Student: Which surface of the target, the bacterial ethanolamine utilization protein EutN, does this minibinder cover?

The target sequence is MILAKVLGPVVATAKHPSFIGRTIYVVQPVDSQKKPTGKSFLALDNVQARKEDLVLVLREGNGCRQILKDDLAPVNALITGIVDQVD

The starting binder is SKLPELKKAILEAFAQMVAILSETDENGGDEDTQEELQSLAQKLKEALSTATDAEELKKKLTDLASDFDDDNELIADFFALALAEIEGFLEG

Computed backbone of the complex, before any changes:
Amino acid sequence: MILAKVLGPVVATAKHPSFIGRTIYVVQPVDSQKKPTGKSFLALDNVQARKEDLVLVLREGNGCRQILKDDLAPVNALITGIVDQVD
Amino acid sequence: SKLPELKKAILEAFAQMVAILSETDENGGDEDTQEELQSLAQKLKEALSTATDAEELKKKLTDLASDFDDDNELIADFFALALAEIEGFLEG
Repeated sequence: MILAKVLGPVVATAKHPSFIGRTIYVVQPVDSQKKPTGKSFLALDNVQARKEDLVLVLREGNGCRQILKDDLAPVNALITGIVDQVD
Repeated sequence: SKLPELKKAILEAFAQMVAILSETDENGGDEDTQEELQSLAQKLKEALSTATDAEELKKKLTDLASDFDDDNELIADFFALALAEIEGFLEG
């Protein structure tokens, strides 16, 4: 799992089953001091996270390349927790 | 259900991503992504304006994605999302 900051939501209007009832967020990897450690990506919310939250994200291996080659599963990152007490 | 509504949904998702990164233009990590999104914006608009049906739009976006298939995960994720929206349109 990696630590990331929630930057904001992307509202999808598609009826894809994996998106129904879920928010897609742009998230950016950060260190414990909230400094960027990598490029932003999309993650599916599972914990009712909000903009500016510090979150734990589960990613499948090389998720970006899998998403490009597999049109059926466009988001391979899941927000699994909100971190309340990191400085 | 109509092609113009599909095109609008794809363009709105793209615009939301651009706005999010512009709002958070802080201390790095995404500068190359912002430049790539600027380059993509014009090409995406052209593909949306010239496609006459959803199958053509799918082909145009698939071809366009190969031009950006290098090392930008957010752009890859956008194309995957857009292509999934088109597939949902074609199936439903």

Tutor: It covers strands bearing the target's L7, V10, V11, I24, V26, F41 and L42, along with F19 on a helix and the neighboring loops. The binder faces them with helices 1 and 4 and its own loops. All structures and binding effects here are computed, not measured, and may be mistaken.

Student: In the binder's helix 1, Q16 touches the target's V10 and V11 and hydrogen-bonds to the V11 backbone. What does Q16R do?

Tutor: It is predicted to boost binding and becomes the reference. Arginine lies against V10 and gives up the V11 bond, while the binder's L81 gains contact with V11. That nonpolar contact may contribute.

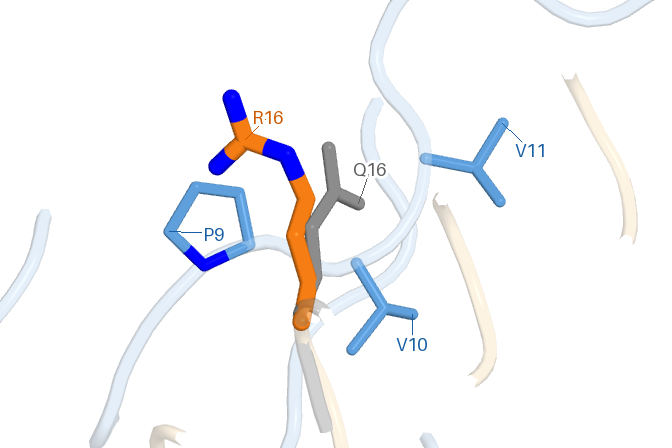
Q16R near P9, V10 and V11, with the old side chain gray, the new one orange and target residues blue. Dashes in these pictures mark polar contacts in a single prediction; the description keeps to bonds found in a majority of the models.

Student: E91, in helix 4, has no lasting target contact. What about E91K?

Tutor: Predicted binding hardly changes. Lysine makes no lasting contact either, which probably explains why the charge reversal matters little. The reference keeps E91.

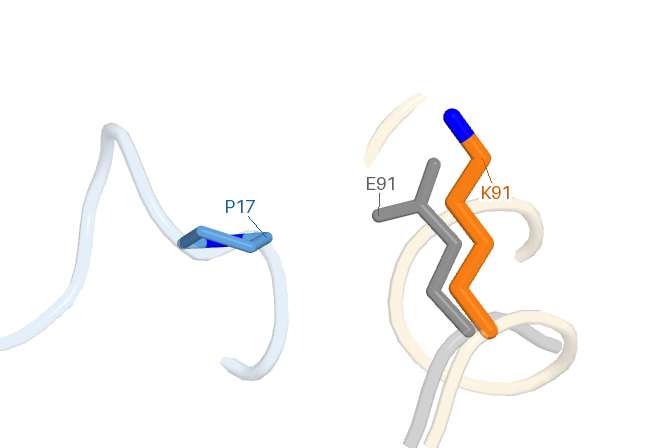
E91K and the target's P17.

Student: A84, on the same helix, rests against the target's H16 and F19. And A84G?

Tutor: This mutant is predicted to bind worse. Glycine only grazes H16 and P74, and the binder's E85 loses its contact with K15 and its bond to the H16 backbone. Alanine's methyl probably fills a small space and steadies the helix.

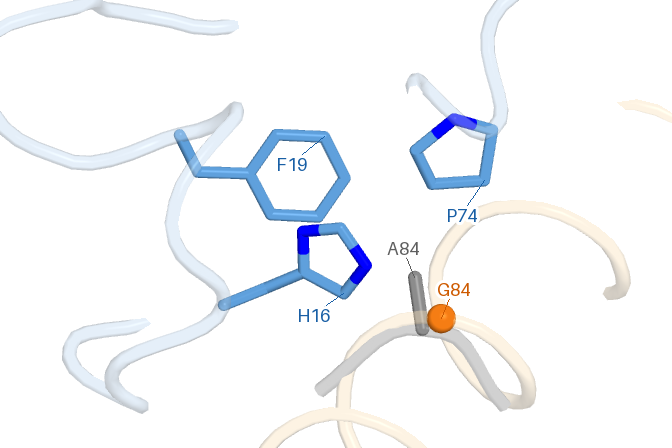
A84G beside H16, F19 and P74.

Student: M17 in helix 1 touches the target's V10. How does M17I fare?

Tutor: Expected affinity is about the same, so methionine stays. Isoleucine reaches both V10 and L42, but the binder's D30 loses a salt bridge to K39, and L81 leaves V11. These changes may cancel.

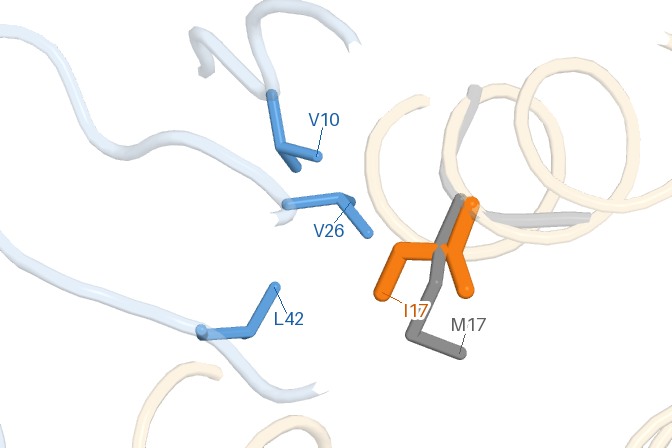
M17I with V10, V26 and L42.

Student: L21, also in helix 1, just brushes the target's S40. What follows from L21R?

Tutor: It is expected to reduce affinity. Arginine finds no steady partner. So small a contact change explains little, though leucine may help support the binder's adjoining loop.

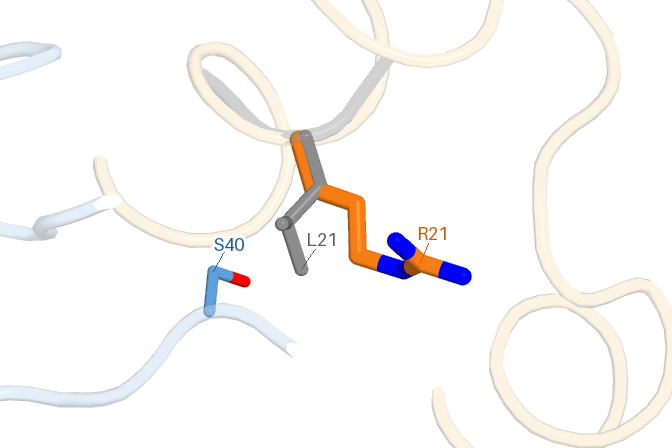
L21R near S40.

Student: The binder's loop residue G29 has no regular contact, while L74 in helix 4 lies against the target's F41 and L42. What about G29Y+L74I?

Tutor: The pair is predicted to bind better, and both mutations enter the reference. Y29 makes no steady contact, I74 keeps the same partners, and the binder's M17 gains L42. The fit around L42 may be snugger, but neither mutation can be credited alone.

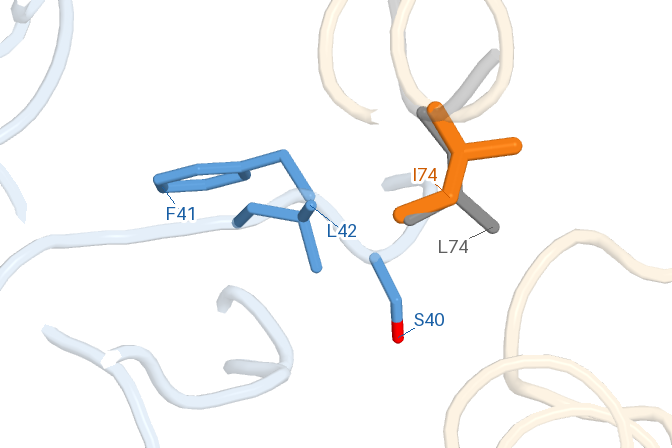
L74I beside S40, F41 and L42.

Student: The binder's R16 now touches V10 and hydrogen-bonds to its backbone. What does R16S do?

Tutor: The model sees little difference in binding, and arginine stays. Serine moves both interactions to V11. The binder's A13 gains a backbone bond to V11 and I20 meets P9, perhaps offsetting the loss of L81's contact with V11 and E85's bond to H16.

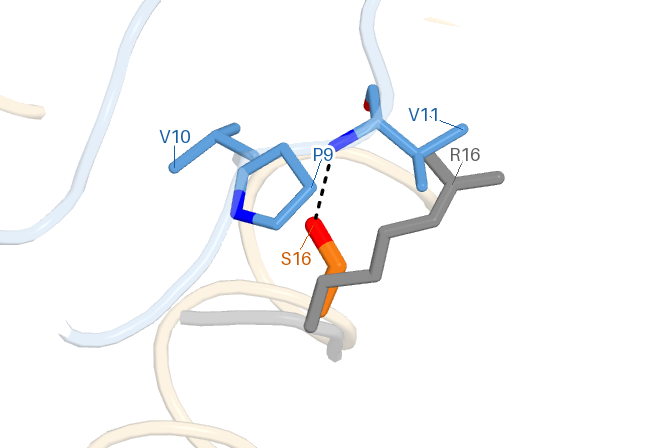
R16S with P9, V10 and V11.

Student: A13 in helix 1 only skims the target's V10 and V11. And A13K?

Tutor: It is predicted to diminish binding. Lysine does lie against both valines, and I20 gains P9, but the binder's E85 loses its hold on K15 and H16. The longer side chain may nudge helix 4 from that loop.

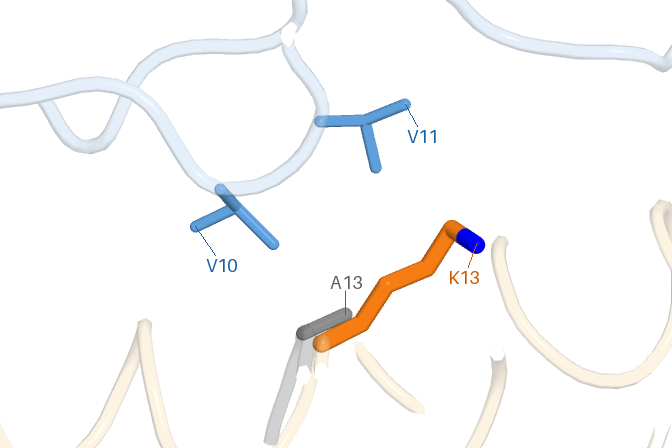
A13K next to V10 and V11.

Student: The binder's loop residue N27 shares a backbone-to-backbone hydrogen bond with S40. What happens with N27D?

Tutor: Predicted affinity stays roughly level, so N27 remains. Aspartate loses the bond and lightly touches the target's Q28 and P36 through K39, suggesting that this bond is dispensable here.

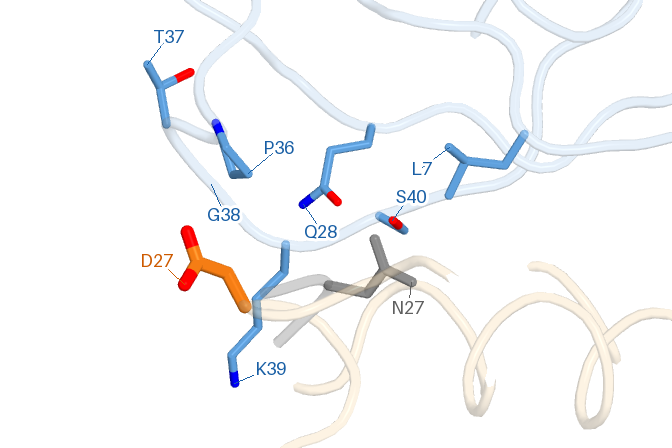
N27D among L7, Q28 and P36 through S40.

Student: In helix 4, E73 forms a salt bridge with the target's R59, and D77 touches L42 and bonds to its backbone. What about E73W+D77F?

Tutor: This mutant is less likely to bind, by the model. W73 merely grazes R59, and F77 touches L42 without the bond. Y29 gains K39 and S40, but D30's salt bridge and L81's V11 contact go. Losing the two carboxylates' polar pairings probably costs more than the rings return, though their shares cannot be separated.

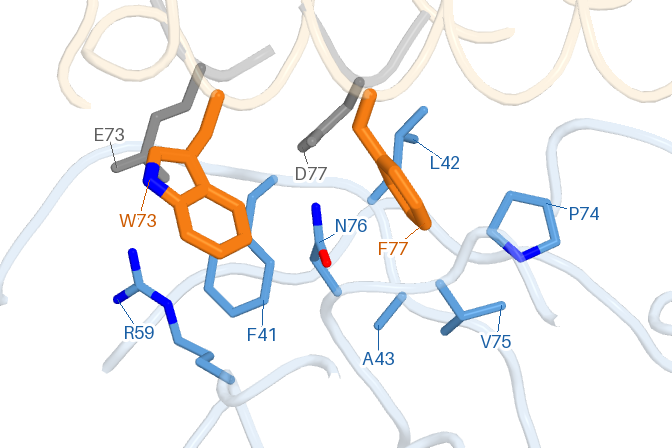
E73W+D77F with F41, L42, R59 and P74 among the surrounding target residues.

Student: L81 in helix 4 sits against the target's V11, F19 and I24. How does L81A do?

Tutor: It is predicted to bind far worse. Alanine holds none of those contacts, the binder shifts position, M17 leaves L42, and I74 leaves F41 and L42. Leucine apparently anchors the interface by filling this hydrophobic patch.

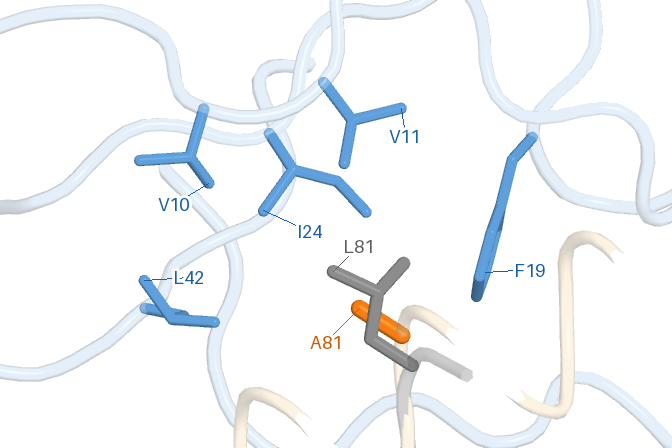
L81A with V10, V11, F19, I24 and L42.

Student: The binder's E85 touches A14 and K15 and hydrogen-bonds to the backbone of K15 and H16. And E85M?

Tutor: Expected affinity is essentially unchanged, and E85 stays. Methionine only brushes V11, and D30's salt bridge disappears too. The contacts don't explain this tolerance, which cautions against blaming E85's lost bonds alone for the A84G and A13K results.

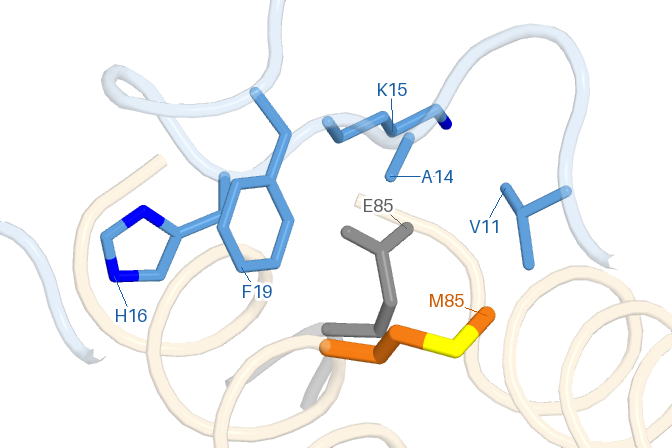
E85M near V11, A14, K15, H16 and F19.

Student: What about D30N, at the binder loop residue that forms that salt bridge with K39?

Tutor: It is expected to enhance affinity and joins the reference. N30 has no steady contact, but neighboring Y29 now lies against K39 and S40 and bonds to the S40 backbone. Removing the charge may let the loop trade an exposed salt bridge for a closer fit.

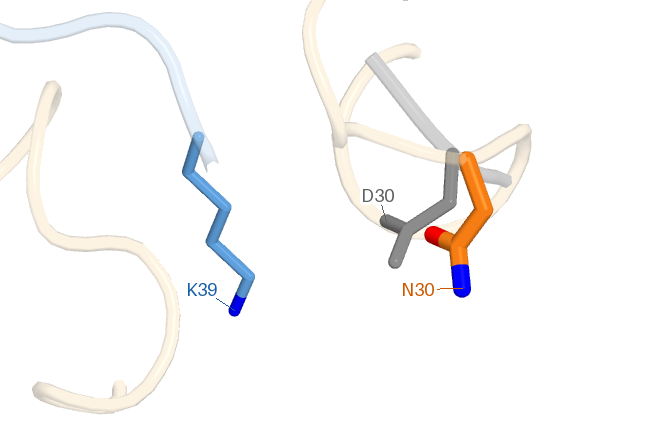
D30N and the target's K39.

Student: In this reference, R16 still touches V10 and bonds to its backbone. What does R16S do here?

Tutor: Here it is predicted to diminish binding. Serine again switches to V11, with the same gain at A13 and losses at L81 and E85. This time M17 also leaves V10, and I20 gains nothing, which may tip the balance.

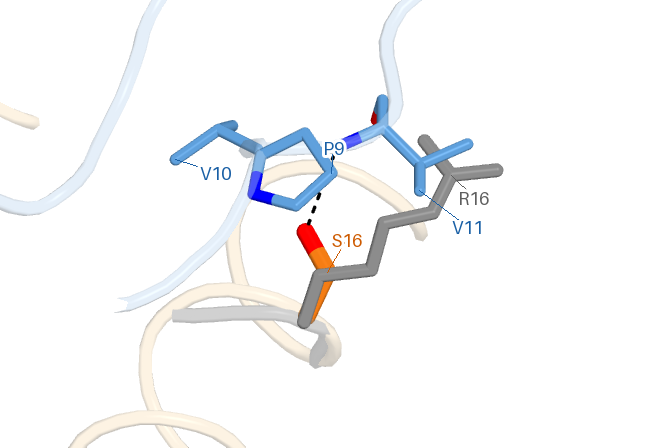
R16S beside P9, V10 and V11.

Student: The binder's L21 now lightly touches V26 and S40. How about L21Y?

Tutor: The mutant is much less likely to bind, by the model. Tyrosine only skims K39 and S40. N27 swaps its backbone-to-backbone bond for other bonds to S40, while Y29 loses its K39 contact and S40 bond. The ring probably disturbs the binder's loop.

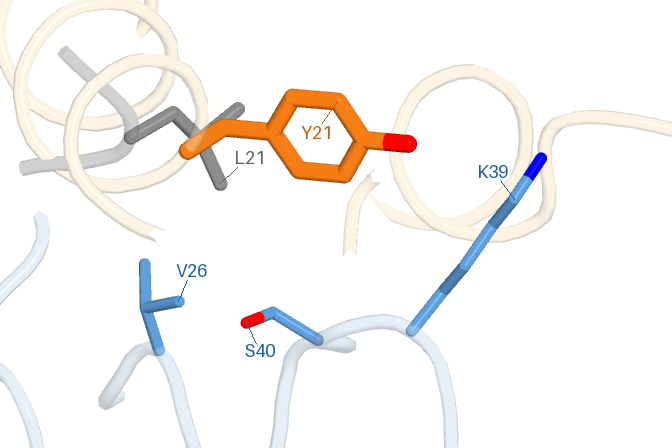
L21Y with V26, K39 and S40.

Student: Besides L21's light contacts, the binder's loop residue E26 rests on the target's P36. What about L21G+E26R?

Tutor: Together they are expected to reduce affinity sharply. G21 has no steady contact and R26 just grazes P36. M17 loses V10, N27 its S40 bond and Y29 its K39 contact. A role for leucine in supporting the loop would fit every substitution at 21, but E26R may share the blame.

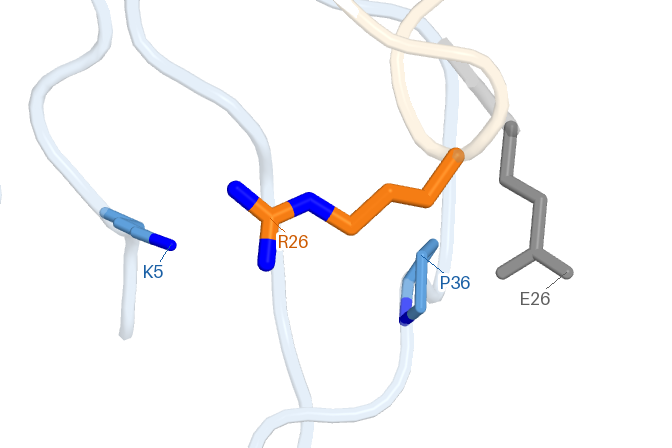
E26R near K5 and P36.

Student: A80 in helix 4 makes no consistent target contact. What does A80R do?

Tutor: Binding is predicted to be about equal, so alanine stays. Arginine reaches the target's P74 and N76 while the binder's M17 loses V10, possibly an even trade.

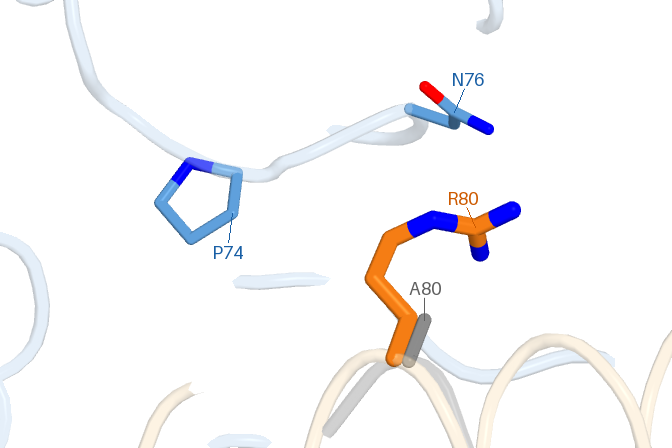
A80R beside P74 and N76.

Student: Which design comes out best overall?

Tutor: The one with Q16R+G29Y+D30N+L74I. It is predicted to bind far better than the start, with a confidently modelled interface.

Its sequence is SKLPELKKAILEAFARMVAILSETDENGYNEDTQEELQSLAQKLKEALSTATDAEELKKKLTDLASDFDDDNEIIADFFALALAEIEGFLEG

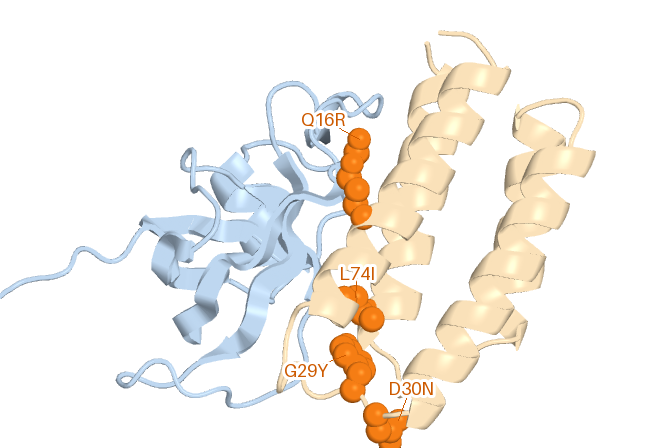
The final complex, with the target pale blue, the binder pale orange and side chains that differ from the start as orange spheres.

Student: So what does this target want from a binder?

Tutor: The predictions favor a hydrophobic center: leucine at binder position 81 against V11, F19 and I24, alanine at 84 beside F19, and aliphatic side chains at 17 and 74 around L42. I20, never varied, covers L7, G8 and V26. Around that center, they favor arginine at 16 by V10, a small residue at 13, leucine at 21, and neutral N30 with Y29 lying against K39 and S40. E73 and D77 are best kept for R59 and the L42 backbone. Positions 27, 80, 85 and 91 each tolerate the mutation tried. The model argues against shrinking 81 or 84, putting lysine at 13, replacing L21, or exchanging both of those carboxylates for aromatic rings.